Nanobody design against a bacterial polyketide cyclase

Target, a bacterial polyketide cyclase (possibly one domain of it): MEFSWPEFATSRTVDGRLSWTAEFDSYDQYREVCYYRVRVFDGDRRVGEVTADVGTEFAGDDWTTPAFESELRARIARIAQDAAARFEL

Starting nanobody, numbered sequentially along the chain: QVQLVESGGGLVQAGGSLRLSCAASGFTLNIFIMYWYRQAPGKEREWVAAIGVYSGRTRYADSVKGRFTISRDNAKNTVYLQMNSLKPEDTAVYYCNVAAFISRRTIRSYWGQGTQVTVSA

Predicted structure:
């Protein structure tokens, strides 16, 4: 069984004014935290970049389950969405 | 290629102790978490314990906290489960499982064949 870090297609902010992508950057095995690079765009212009970090201890014990992958994806998306919204206005 | 071989299972009276071992070979993989699971007859496989290879952090299912201890031997590629105060409900096949990076982006899990633990009343 395998797990690959989620990839994100271009997503829009809640109000649709900006868009964002999130790419896996690294995993810190000592802290048990993954890092995603979030890039924020206004049309084709990049207006910002932030690092989103998510602890991996939330999904219980089995990294290879669909439930773990789904929850991780949801958490990263929430952090990325919140980070992207800060570039509005 | 990782191979996992469990040992140390057997028959023990309630209140007794056993130590399970899981020997891992194929050191070309970057193993970062090791687990114990168990499966009783007619039940789904359930998680028992985990240890982060680099973090050293241990975690346990509520049903075994205070009775079971997961550990590893850095000099041998081996993880252990010390099982104390055993109860008949601990009767199961015990499996080790490891998670390893097979690339920067991909984690794969590997399972052992299992070892039987039987706790008599």
């Amino acid at each position: 069984m395998e797990f690959s870090w989620p990839e994100f297609a271009t997503s829009r902010t809640v109000d649709g004014r900006l868009s964002w992508t999130a790419e896996f950057d690294s995993y810190d095995q000592y802290r048990e935290v993954c890092y995603y690079r979030v890039r924020v765009f206004d049309g084709d212009r990049r207006v910002g970049e932030v690092t989103a970090d998510v602890g991996t201890e939330f999904a219980g014990d089995d990294w290879t389950t669909p439930a773990f992958e789904s929850e991780l994806r949801a958490r990263i998306a929430r952090i990325a969405q919140d980070a992207a919204a800060r570039f509005e206005l | 290629q990782v191979q996992l071989v469990e040992s140390g299972g057997g028959l023990v009276q309630a209140g007794g102790s056993l130590r399970l071992s899981c020997a891992a070979s194929g050191f070309t993989l970057n193993i970062f978490i090791m687990y114990w699971y168990r499966q009783a007859p007619g039940k789904e496989r359930e998680w028992v314990a985990a240890i982060g290879v680099y973090s050293g952090r241990t975690r346990y299912a509520d049903s075994v906290k205070g009775r079971f201890t997961i550990s590893r031997d850095n000099a041998k590629n081996t993880v252990y489960l010390q099982m104390n105060s055993l109860k008949p409900e601990d009767t199961a096949v015990y499996y080790c499982n490891v998670a390893a990076f097979i690339s920067r982006r991909t984690i794969r899990s590997y399972w052992g064949q299992g070892t039987q633990v039987t706790v008599s009343a």

All structures and outcomes here were predicted by computation, and none was tested by experiment.

The starting nanobody served as the reference. The first mutant made the changes N30I in its CDR1 and S55N in its CDR2, where neither old residue had known contacts because the reference could not be placed reliably on the target. After these changes, the binder was predicted to bind more loosely. Its placement was also uncertain, so no contact explained the result.

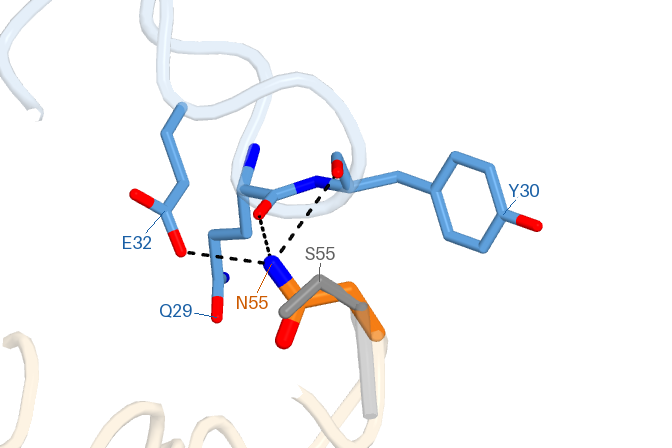
S55N near target residues Q29, Y30 and E32, with the old side chain in gray, the new one in orange and the target's residues in blue. Only one of the repeated predictions is pictured each time, with dashes for its possible hydrogen bonds; the description keeps to bonds found in a majority of the models.

The next mutant combined I33T in CDR1 with Y54F in CDR2, again at positions with no established partners. Our model estimated that the pair diminished binding. One hydroxyl had been added and another removed, but without a dependable structure neither could be blamed.

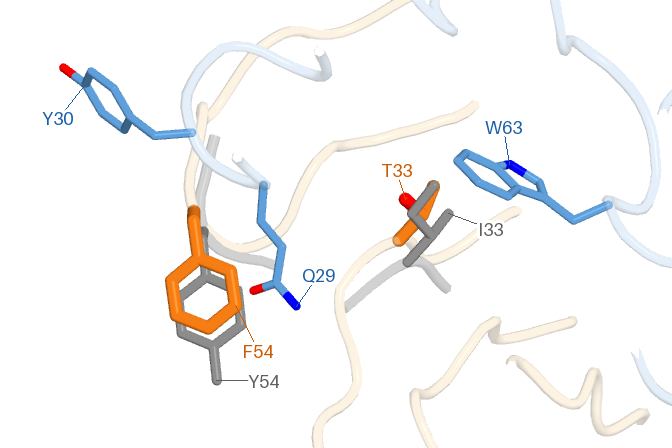
Y54F and I33T near target residues Q29, Y30 and W63.

A100V and R105P both altered CDR3, whose contacts were unknown. With these changes, predicted affinity for the target fell. Valine and proline both restrict the backbone and may have distorted the loop, though the complex was too uncertain to show this.

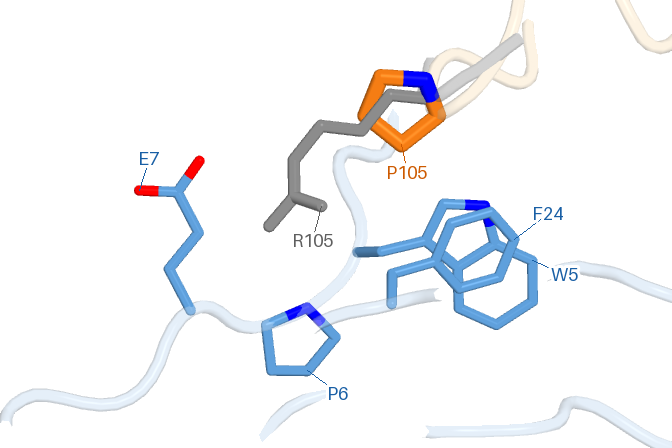
R105P near target residues W5, P6, E7 and F24.

Y35D in CDR1 and R57Q in CDR2 replaced an aromatic and a basic residue, neither with assigned contacts. This mutant's affinity probably sank below that of the reference. No clear binding mode emerged, but the added negative charge may have been unwelcome on a target already rich in acidic residues.

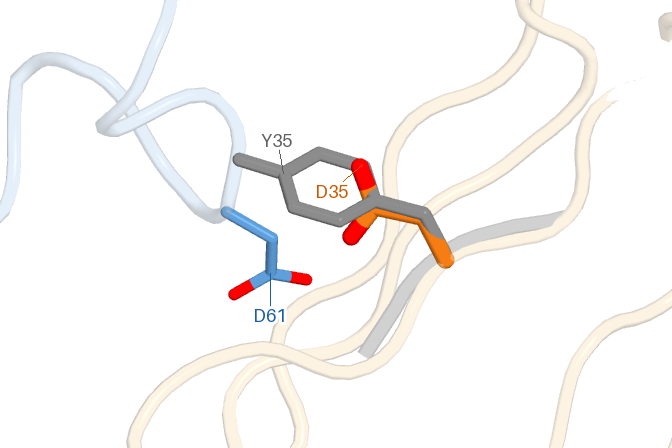
Y35D near target residue D61, with the old binder overlaid on the new pose.

Y35F kept the CDR1 ring and was paired with T106D in CDR3; what the old residues touched was unresolved. Relative to the reference, the changes made the nanobody a poorer predicted binder. The lost hydroxyl or the new acid could have been responsible, and the structure was too doubtful to say which.

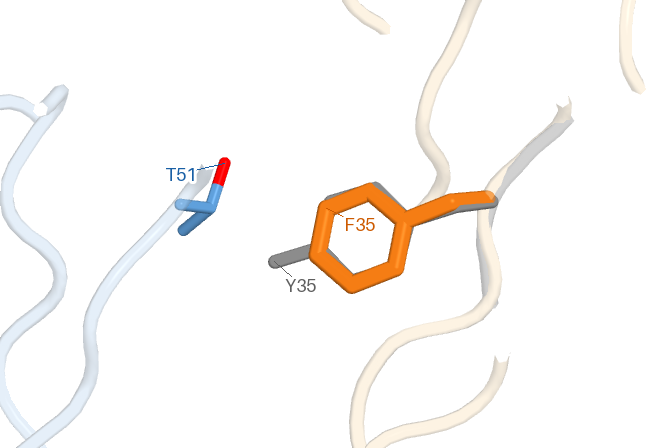
Y35F near target residue T51, with the old binder overlaid on the new pose.

R105P was then combined with S109G, at two CDR3 positions without known partners. The pair seemed to diminish predicted affinity, and the interface remained undefined. Proline at 105 had now appeared in two weaker mutants, although never on its own.

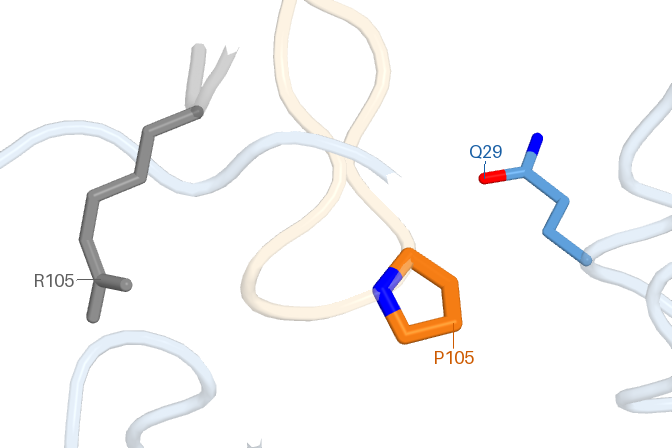
R105P near target residue Q29, with the old binder overlaid on the new pose.

F101L and S109L put leucines in place of a ring and a small polar side chain in CDR3, neither of which had been located on the target. After these changes, the modelled binder likely bound more loosely. There was no trustworthy evidence that either leucine found a hydrophobic partner.

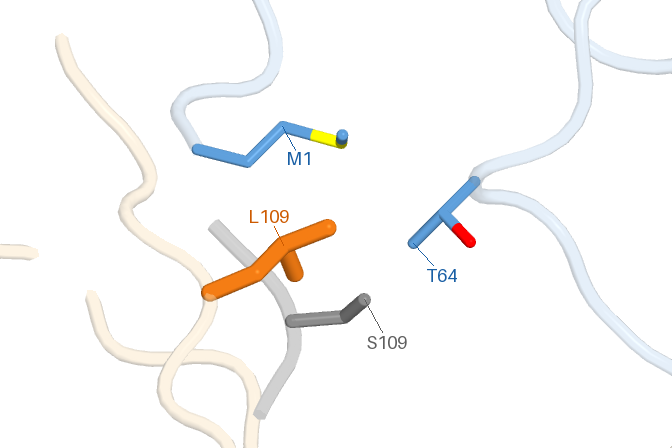
S109L near target residues M1 and T64.

Y54D and R57Y changed two CDR2 residues of undetermined role. Our model estimated that they weakened binding. The placement stayed ambiguous, but adding an acid while removing an arginine may again have made the binder a worse electrostatic match for the target.

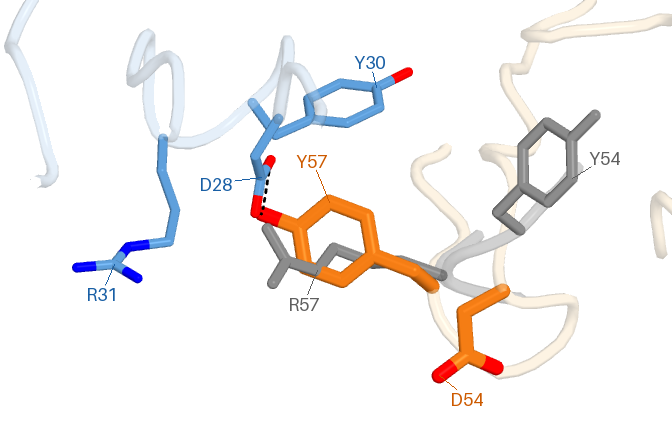
R57Y and Y54D near target residues D28, Y30 and R31, with the old binder overlaid on the new pose.

S55E in CDR2 and S109Y in CDR3 enlarged two serines with no defined contacts. With both in place, computed affinity dropped. Extra bulk or negative charge could have been the cause, though neither side chain could be positioned with confidence.

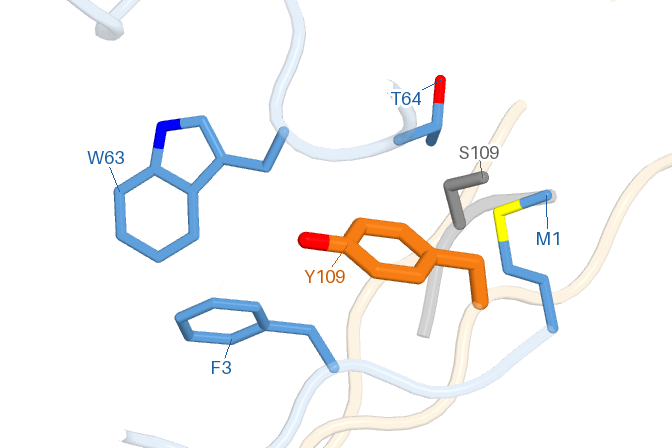
S109Y near target residues M1, F3, W63 and T64.

F32Q in CDR1 was paired with R57Y in CDR2, where the original partners were likewise unknown. The mutant's predicted affinity probably fell short of the reference. It had given up a hydrophobic ring and a positive charge, and no reliable interface showed which mattered.

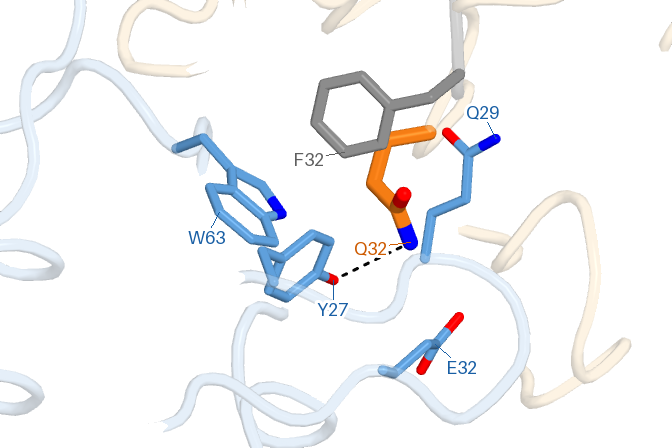
F32Q near target residues Y27, Q29, E32 and W63.

Y35H and R59H placed histidines in CDR1 and CDR2, replacing residues with no assigned contacts. Compared with the reference, they gave a poorer predicted binder. Histidine is shorter than either old residue and mostly neutral, but the uncertain complex left the cause open.

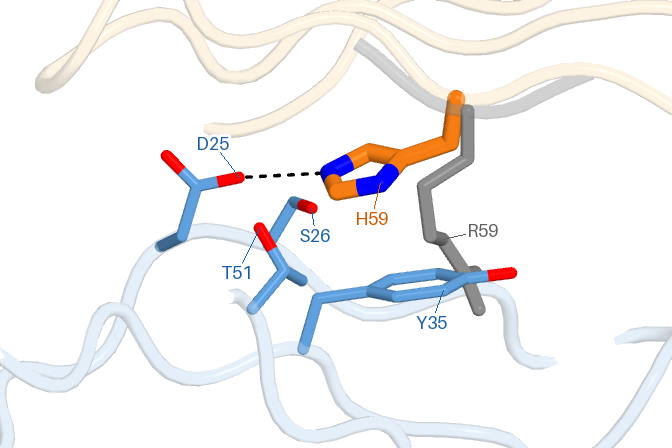
R59H near target residues D25, S26, Y35 and T51, with the old binder overlaid on the new pose.

I107R was a single change in CDR3, at an isoleucine whose surroundings were unresolved. It seemed to reduce predicted affinity. Although no firm contacts appeared, the result suggested that this position preferred a hydrophobic side chain, and that positive charge was not useful everywhere.

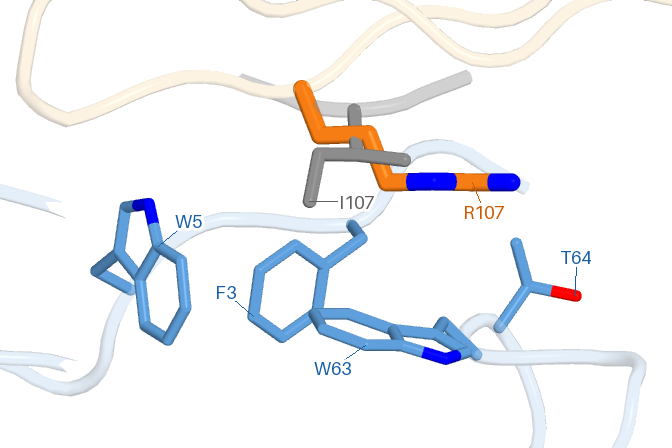
I107R near target residues F3, W5, W63 and T64.

S55V, also made alone, replaced a CDR2 serine that had no established partner. After this change, the binder was expected to bind less tightly. The binding mode was still unclear, but asparagine, glutamate and valine at 55 had all featured in weaker mutants, consistent with a preference for a small polar residue.

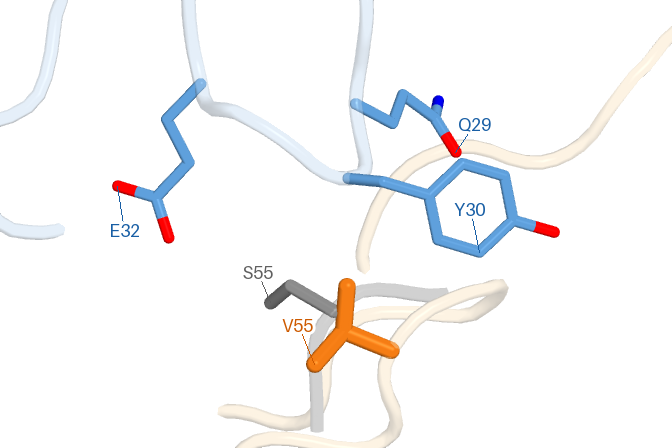
S55V near target residues Q29, Y30 and E32.

Y54W in CDR2 and R105H in CDR3 introduced a larger ring and an imidazole at positions with unknown contacts. Our model estimated that they diminished binding. No dependable structure accounted for this, and the starting nanobody remained the reference.

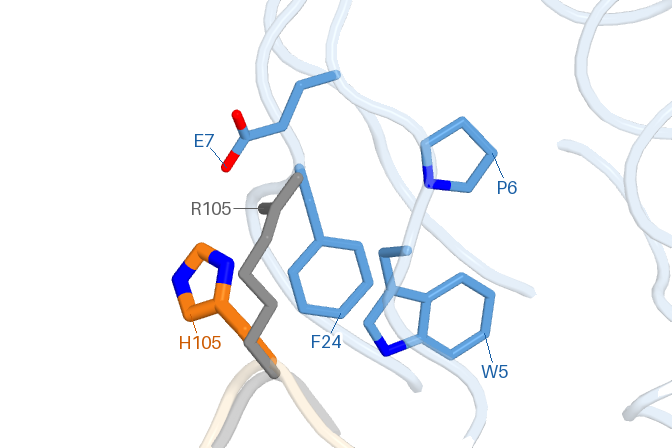
R105H near target residues W5, P6, E7 and F24.

A99N and T106V changed two CDR3 residues, neither with identified partners. With these changes, predicted affinity rose sharply, and the mutant became the reference. The nanobody now had a well-defined position on the target. Its N99 hydrogen-bonded to target D62 and the backbone of W63, while V106 packed against target E2. The asparagine amide supplied bonds that an alanine side chain cannot make, and valine may have favored an extended loop alongside the target's N-terminal strand. Both probably helped to anchor CDR3, but their contributions were not separated.

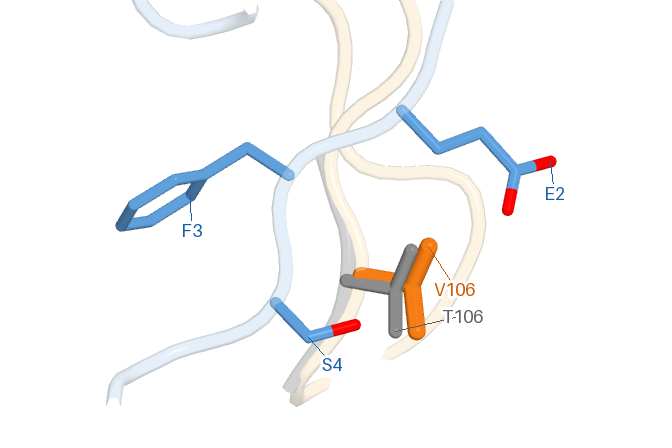
T106V near target residues E2, F3 and S4.

I33K in CDR1 and R105K in CDR3 were made on this new reference, in which I33 rested on target W63, and R105 formed a salt bridge with target E7 and lay against F24. The mutant's predicted affinity sank far below the reference, and it was discarded. K105 kept both interactions and added a backbone hydrogen bond to target W5. K33 left W63 for a salt bridge with target E32. Binder F32 and F101 gained packing on target Q29 and W5, respectively, but binder R59 lost its bridge to E32, and N97 and N99 lost their hydrogen bonds to target D62. The charge at 33 may have pulled the interface away from that anchor, although neither lysine was tested alone.

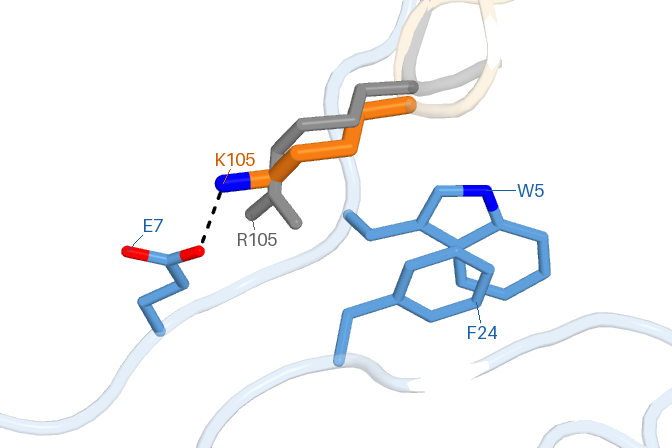
R105K near target residues W5, E7 and F24.

I33M changed only the CDR1 isoleucine that packed against target W63. Relative to the reference, it made the nanobody a better predicted binder, and it was carried forward. M33 itself only grazed target E32 and W63. The gains lay elsewhere: binder N30 hydrogen-bonded to target Q29, and binder Y35 and A50 settled against target G60. A flexible, unbranched and uncharged side chain probably let its neighbors approach the target more closely.

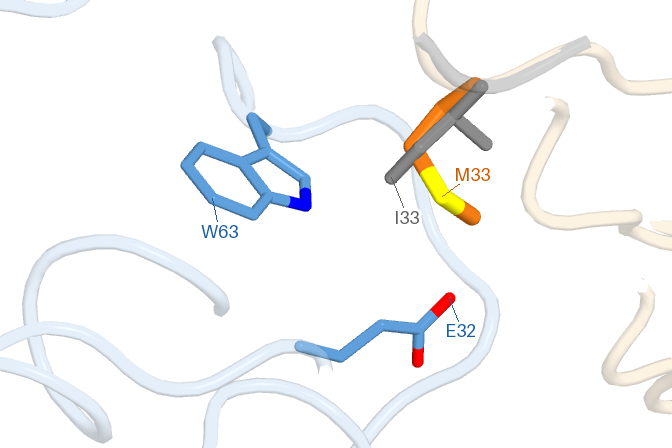
I33M near target residues E32 and W63.

F32L in CDR1 and Y54L in CDR2 replaced two rings, F32 lying against target Y27 and W63, and Y54 against target Q29 and Y30. The pair seemed to leave predicted affinity about intact, and the reference was kept. Both leucines retained those partners, and L32 also reached Q29. Binder I31 gained a backbone hydrogen bond to Q29, and M33 and S55 gained packing on W63 and Y30. Meanwhile, binder N30 lost its bond to Q29, and A50 and N99 lost packing on G60 and W63. These shifts apparently cancelled out, suggesting that hydrophobic bulk mattered more here than aromaticity.

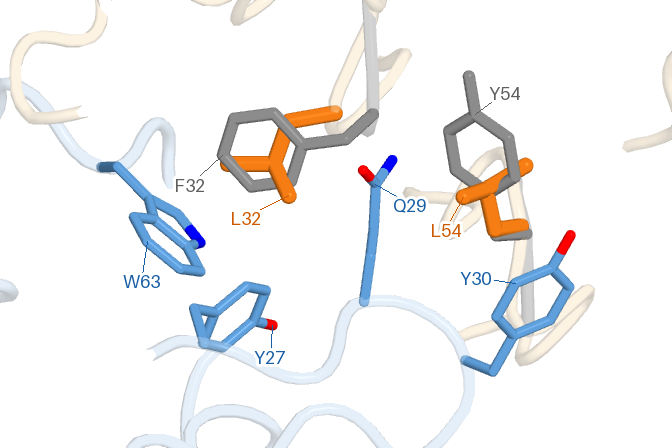
F32L and Y54L near target residues Y27, Q29, Y30 and W63.

A50R in CDR2 was combined with R105F in CDR3. A50 had touched target G60, while R105 had bridged to target E7 and packed against F24. After these changes, the binder was predicted to bind tighter, and both were kept. R50 stayed on G60 and formed salt bridges with target E32 and E57. F105 gave up E7 but remained against F24. Binder R59 moved from E32 and E57 to pack on target A59, S55 gained packing on target Y30, and N99 lost packing on D62 while keeping its hydrogen bond. Arginine at 50 was plausibly well placed to serve both glutamates, and a ring at 105 suited its aromatic partner, but neither change could be credited alone.

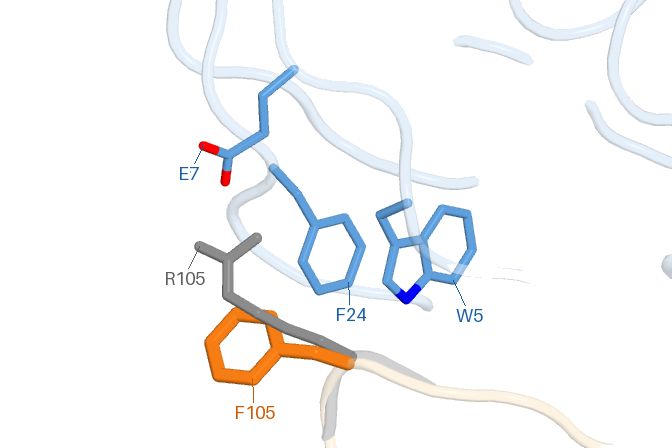
R105F near target residues W5, E7 and F24.

This mutant was the best design overall. It carried I33M, A50R, A99N, R105F and T106V, and its predicted binding was far better than that of the starting nanobody.

Final nanobody: QVQLVESGGGLVQAGGSLRLSCAASGFTLNIFMMYWYRQAPGKEREWVARIGVYSGRTRYADSVKGRFTISRDNAKNTVYLQMNSLKPEDTAVYYCNVNAFISRFVIRSYWGQGTQVTVSA

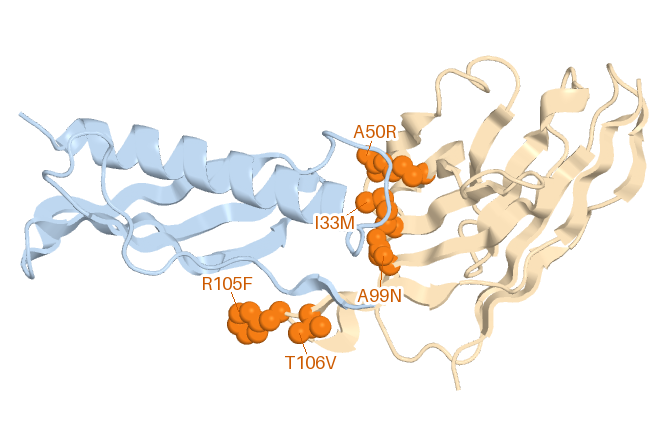
The final complex, with the target in pale blue, the binder in pale orange and the side chains that differ from the start as orange spheres.

Overall, the predictions favored neutral hydrogen-bonding side chains around the target's G60 to W63 loop. Binder N97, N99 and S109 bonded to D62, while Y35 and the framework residues Y37 and W47 bonded to G60, D61 or D62, largely through the target's backbone. Beside this loop, target E32 and E57 suited arginines, with binder R50 bridging both and R57 bridging E57, and the small polar S55 also bonded to E32.

The predictions also favored a CDR3 running along the target's N-terminus, with binder R104, I107 and S109 making backbone hydrogen bonds to W5, F3 and M1, and V106 and R108 meeting E2. The target's aromatic residues were matched by hydrophobic ones: binder F105 on F24, I107 on F3 and W63, F32 and F101 on Y27, and Y54 on Y30. Leucines were tolerated at 32 and 54, and methionine was preferred to isoleucine at 33.

The predictions argued against arginine at 107 and valine at 55, both tested singly on the starting nanobody. Less firmly, because they came in paired changes, they disfavored added acids, lysine at 33, proline at 105 and replacement of Y35. A new salt bridge appeared to be a poor trade when it came with the loss of the hydrogen bonds to target D62.